Design review of a minibinder against a TipAS domain

The target was the TipAS antibiotic-recognition domain-containing protein from Actinomycetota.

Target sequence: MSQYEQEVEKRWGDTSEYRQSKERTSRYSPADFELAKVDQEAATEAFAYAYGNSLPITSSEAQAAVIAHRDAISKWFYDCSVEMQKNLALMYVSDERFKKYYDDRLRGLAQYVHDAIVAQPN

Starting binder: SIKEKLLEILEEFRDEIGEKAYNEIREEIIEKTGEKEIKEIKEKLKEYFKLLAHVNPAAFKGYNLLEKLN

Structure prediction before any mutation:
């Protein structure tokens, strides 16, 4: 596990994001998690569309996927800041199993997702 | 057994899964007796932990434990 990944994991337990996630998920059934999965997959498909069509990471399509990704997290788990989203994006490219989630869909997608998230305006 | 190991992983990550889903999944694991049915629950849990790990870094360990479980 990278030093960055270890630091994110260590800090997570003391964050407002963790507290929000714990409170929100305490009431979720498995059916609720399936709905959250649908929203997450929709964001992934938006990234895949932009990447599969060779659109720049700064294109309106790629940045709409970035917003959809952050909105899906904010809807179901915690108010996701741009900073938190960028921290998650680093995790996605730092671990082969996270990369596999995206790259099984399209080779190189994990890096595209990360780069689009990092490129978003503040 | 695989059932016992699933229950241990579920308990360790109870906070990440949330109380309601935890109780529902635990009851399903306890009630099932067939190897195929337990394997299906394991795969469903892997999908839930994969989702959780994308938003909650603490869940990544649970996903790894489930990936290693046969």

All structures and outcomes here were computed, not measured, so every statement about binding is a prediction.

Trial 1. E47N replaced Glu47 in the binder's third helix, which formed a salt bridge with target Lys37. The mutation decreased predicted affinity. Asn47 found no lasting contact, and binder Tyr48 left target Phe33. Losing the charge pair was the likely cost.

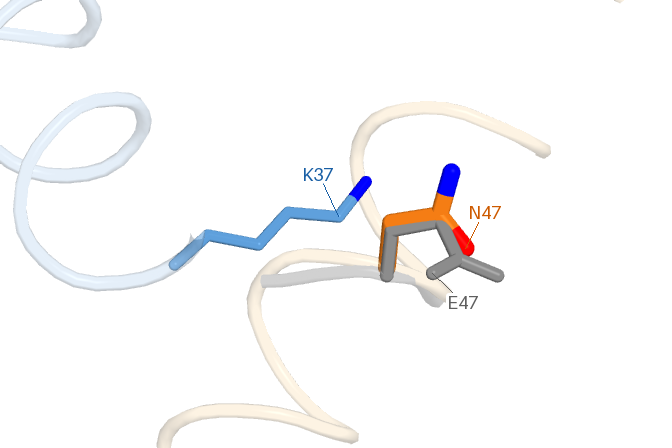
E47N near target Lys37, with the old side chain gray, the new one orange and target residues blue. These views use one predicted model apiece and draw its polar contacts as dashes; the text goes by what most predictions agree on, which may be fewer bonds.

Trial 2. A21P changed Ala21 in the second helix, which made a backbone hydrogen bond with target Tyr28 and lay against Ser29, Pro30 and Phe33. The target was predicted to be held more weakly. The binder could not be placed reliably, perhaps because proline lacks the amide hydrogen such a bond may need.

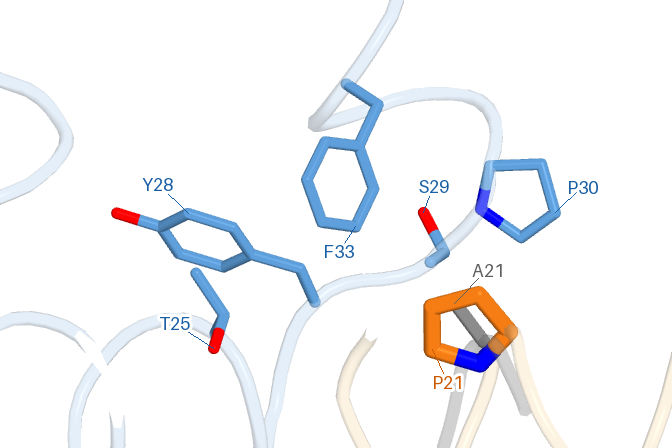
A21P beside target Tyr28, Ser29, Pro30 and Phe33.

Trial 3. N56L replaced Asn56, a loop residue that touched and hydrogen-bonded to target Trp12. The modelled grip was looser than the baseline's. Leu56 lay against target Tyr18 and Ser21 instead, and binder Glu16 reached Tyr18, but these contacts apparently did not repay the lost hydrogen bond.

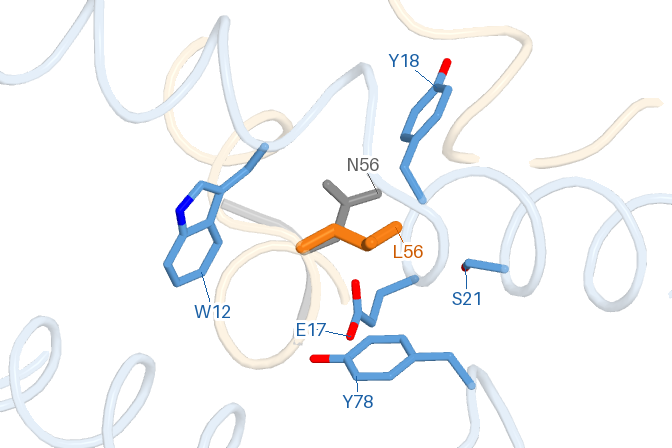
N56L among target Trp12, Tyr18 and Ser21.

Trial 4. I25E put a charge in place of Ile25, a second-helix residue that grazed target Pro30. The result was a looser predicted partner. Glu25 grazed Pro30 too, so the contacts did not explain the loss; the position may prefer a nonpolar side chain.

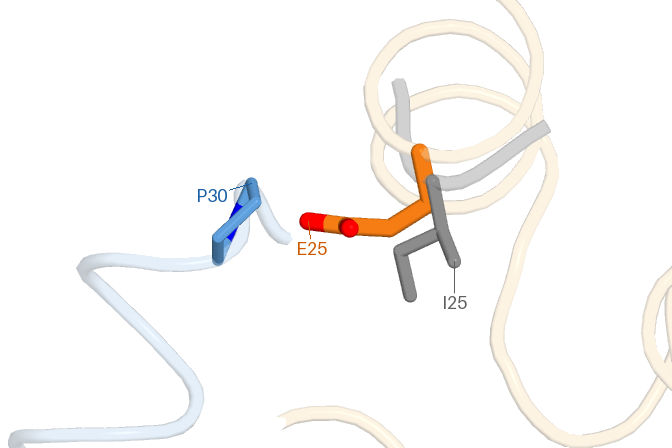
I25E next to target Pro30.

Trial 5. G18V added a side chain at Gly18, in the loop between the first two helices, which brushed target Thr25 and Ser26. Predicted affinity fell sharply, and no dependable binding pose emerged. The turn may require glycine's backbone freedom, or may leave no room for valine.

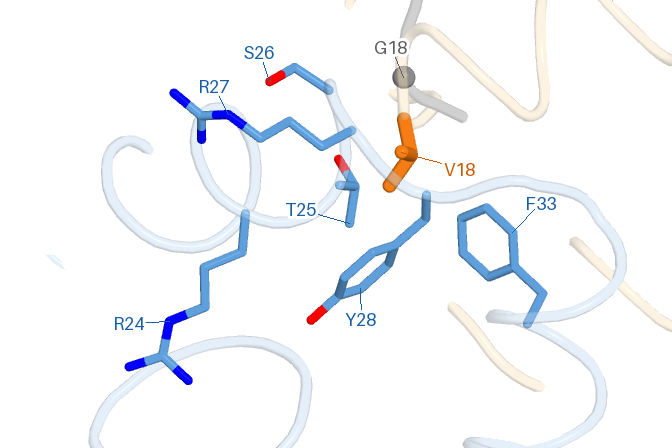
G18V laid onto the earlier design's pose, near target Thr25, Ser26 and Tyr28.

Trial 6. A21I+L52W enlarged two residues touching target Phe33: Ala21, also backbone-bonded to target Tyr28, and Leu52 in the third helix. The computed hold was far weaker, and the binder's placement became uncertain. Crowding around Phe33 was a plausible cause, though neither mutation was tested alone.

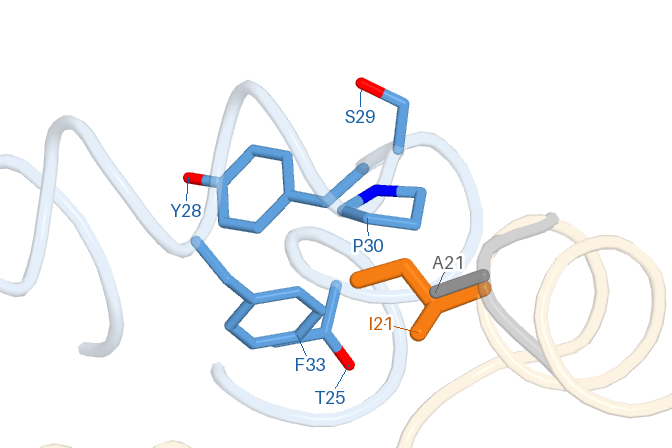
A21I laid onto the earlier design's pose, beside target Tyr28, Pro30 and Phe33.

Trial 7. K50F replaced Lys50 in the third helix, which rested on target Tyr101. The binder was predicted to grip more tightly, and this variant became the baseline. Phe50 contacted target Arg97, Phe98 and Tyr101, and its ring probably suited that aromatic patch better than a charged chain. Other contacts shifted, including the loss of binder Val55's backbone hydrogen bond to target Tyr78.

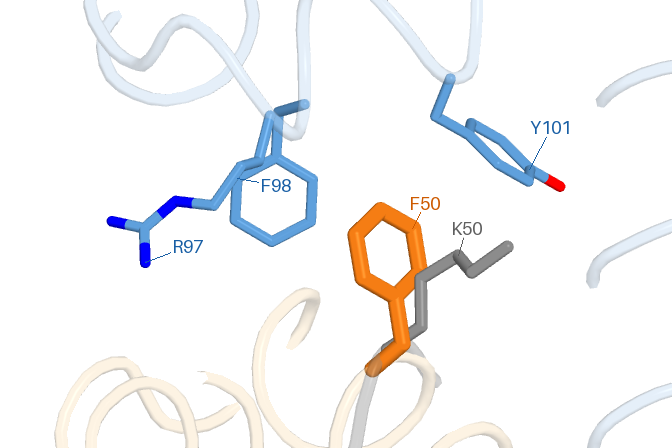
K50F against target Arg97, Phe98 and Tyr101.

Trial 8. K20T shortened Lys20 in the second helix, which ran along target Arg27, Tyr28 and Ser29. This made a looser partner in the prediction. Thr20 touched the same residues, leaving the cause unclear, although threonine offers less surface and is less suited to a helix.

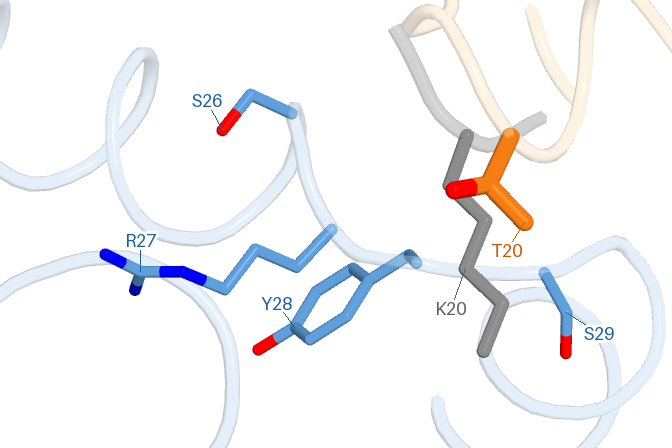
K20T alongside target Arg27, Tyr28 and Ser29.

Trial 9. V55G removed the side chain of Val55, at the end of the third helix, which sat against target Phe77 and Tyr78. Predicted affinity rose greatly, and the mutation joined the baseline. Gly55 only skimmed target Trp12, Tyr18, Ser21 and Tyr78, but its neighbours gained: His54 made a backbone hydrogen bond to Tyr78, Leu52 reached target Thr25, and Leu51 traded Phe77 for Phe33. Removing bulk probably let the helix seat better.

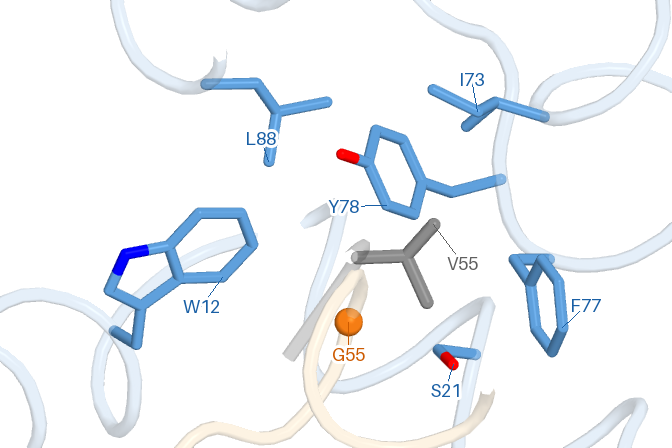
V55G among target Trp12, Ser21, Phe77 and Tyr78.

Trial 10. E24I+A53P changed Glu24 in the second helix, which touched target Pro30, and Ala53 in the third, which was in faint contact with target Phe98. The target was expected to be held far more weakly. Ile24 still met Pro30, Pro53 had no persistent contact, and gains at binder Ile17 and His54 did not compensate. Proline may have distorted the helix, but its effect was not isolated.

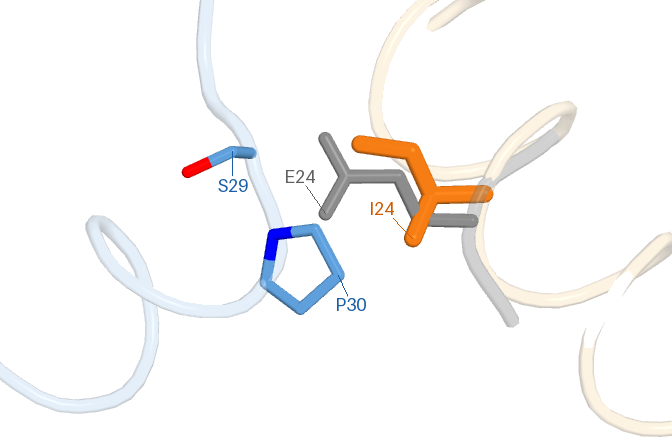
E24I near target Ser29 and Pro30.

Trial 11. E16N+K20R altered Glu16 in the first helix, at the edge of target Thr25, and Lys20, which lay along target Arg27, Tyr28 and Ser29. The modelled grip was about as tight as the baseline's, and the pair was not kept. Asn16 lost its marginal contact while Arg20 preserved lysine's, suggesting that another long, basic chain could serve there.

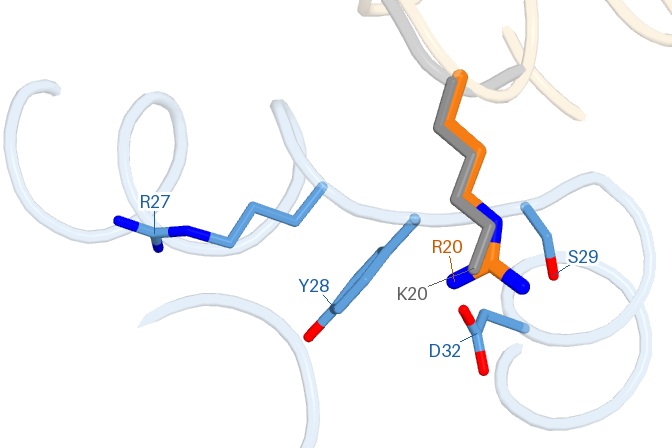
K20R alongside target Arg27, Tyr28, Ser29 and Asp32.

Trial 12. G62A+N64D changed two fourth-helix residues: Gly62, with no regular target contact, and Asn64, hydrogen-bonded to target Arg97. The pair made a tighter predicted partner and entered the baseline. Asp64 formed a salt bridge with Arg97, Ala62 stayed off the target, and binder Ile17 reached target Phe33. The charge pair may have helped, as may alanine's preference for helices; the trial could not separate them.

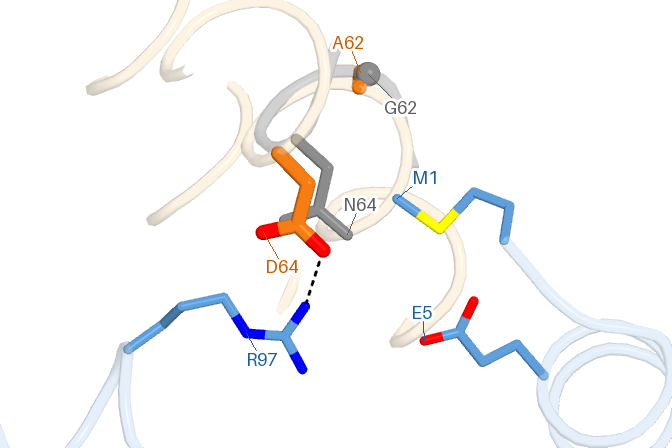
G62A+N64D with target Met1, Glu5 and Arg97.

Trial 13. K20R+K61L changed Lys20, still along target Arg27, Tyr28 and Ser29, and Lys61 in the fourth helix, which touched target Met1 and formed a salt bridge with Glu9. Predicted affinity was essentially unaltered, so the baseline stood. Arg20 kept its contacts and Leu61 moved to target Tyr4. Either the bridge mattered little or the new packing offset its loss.

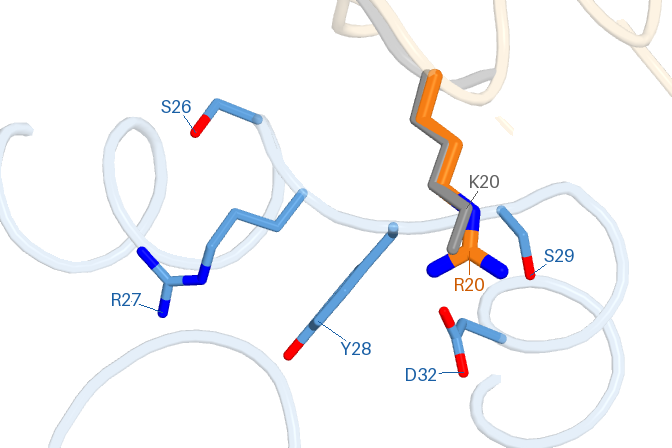
K20R near target Ser26, Arg27, Tyr28 and Ser29.

Trial 14. E47Y+F50M replaced Glu47, bridged to target Lys37 but close to the like-charged Glu34, and Phe50, which lay on target Phe98 and Tyr101. The computed hold was about equally tight, and neither mutation was adopted. Tyr47 packed against Lys37 and hydrogen-bonded to target Glu41 and Tyr101, while Met50 retained phenylalanine's partners. Unlike asparagine earlier, tyrosine found contacts that may have replaced the bridge, though opposing effects of the two mutations remained possible.

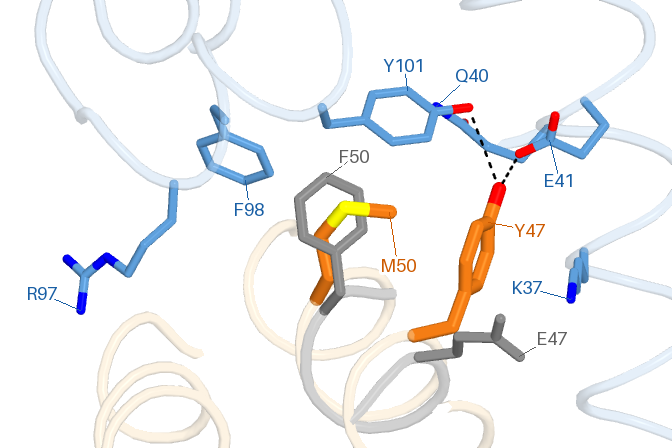
E47Y+F50M among target Lys37, Glu41, Phe98 and Tyr101.

Trial 15. G55S added a small side chain at Gly55, which lightly touched target Trp12, Glu17, Tyr18, Ser21 and Tyr78. The predicted grip was looser than the baseline's. Ser55 contacted target Ile73 and Tyr78 and made a backbone hydrogen bond to the latter, much as valine had at the start. Even this much bulk seemed to hinder seating.

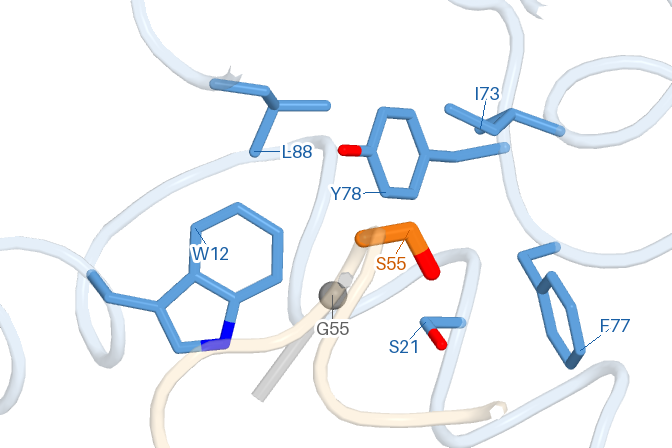
G55S among target Trp12, Ile73, Phe77 and Tyr78.

Trial 16. I25L swapped Ile25, by now resting on target Pro30, for its isomer. The binder was a much unchanged partner in the prediction, and isoleucine stayed. Leu25 made the same contact. Together with the glutamate result, this suggested that nonpolar character mattered more than exact shape.

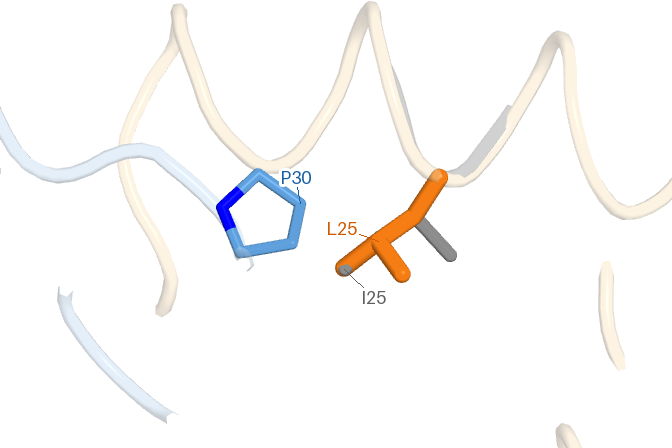
I25L next to target Pro30.

Trial 17. F60Y added a hydroxyl to Phe60 in the fourth helix, which nestled against target Asp95, Arg97 and Phe98. The mutation decreased predicted affinity and was dropped. Tyr60 kept the same neighbours, so the contacts offered no explanation; the hydroxyl may have been partly buried without a partner.

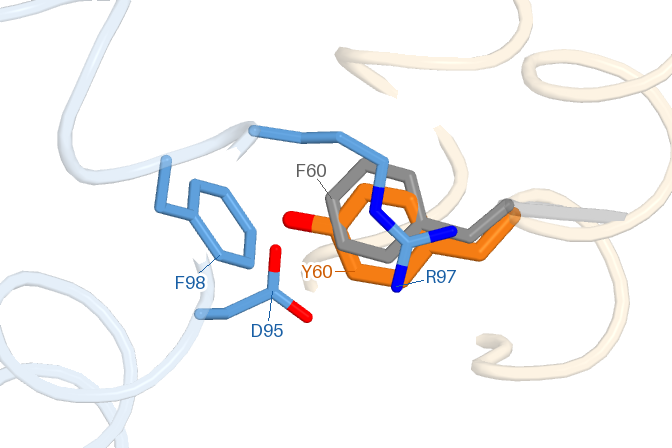
F60Y against target Asp95, Arg97 and Phe98.

The best design was the baseline from trial 12, carrying K50F+V55G+G62A+N64D. It was predicted to bind far more tightly than the start, with a confidently modelled interface.

Final binder: SIKEKLLEILEEFRDEIGEKAYNEIREEIIEKTGEKEIKEIKEKLKEYFFLLAHGNPAAFKAYDLLEKLN

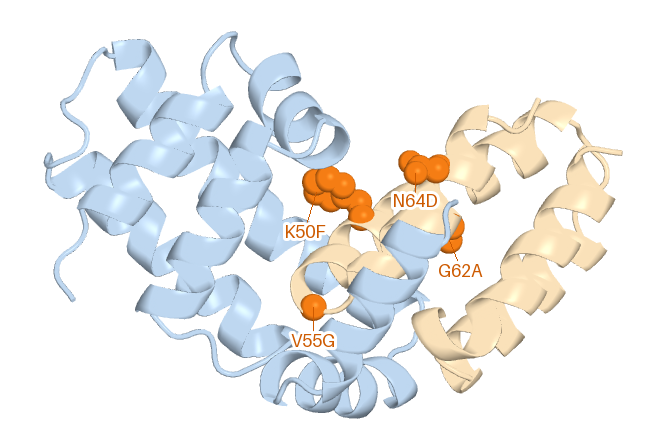
The final complex, with the target pale blue, the binder pale orange and side chains differing from the start as orange spheres.

The predictions favored a third helix seated close to the target, with glycine at binder position 55 and a hydrophobic residue at 50 against target Phe98 and Tyr101. Binder Tyr48, Leu51 and Leu52 covered the surface around target Phe33 and Lys37, and His54 hydrogen-bonded to target Tyr78 and Tyr92, though none was varied alone. Position 47 did best with a side chain reaching target Lys37. Around target Arg97, the models favored Phe60 and Asp64, the latter tested only with Ala62.

Along the target's stretch from Thr25 to Pro30, they favored Gly18, a long basic residue at 20, Ala21 with its backbone hydrogen bond, and a nonpolar residue at 25. They disfavored valine at 18, threonine at 20, proline at 21, glutamate at 25, asparagine at 47, leucine at 56, tyrosine at 60 and either side chain tried at 55, as well as the pairs A21I+L52W and E24I+A53P.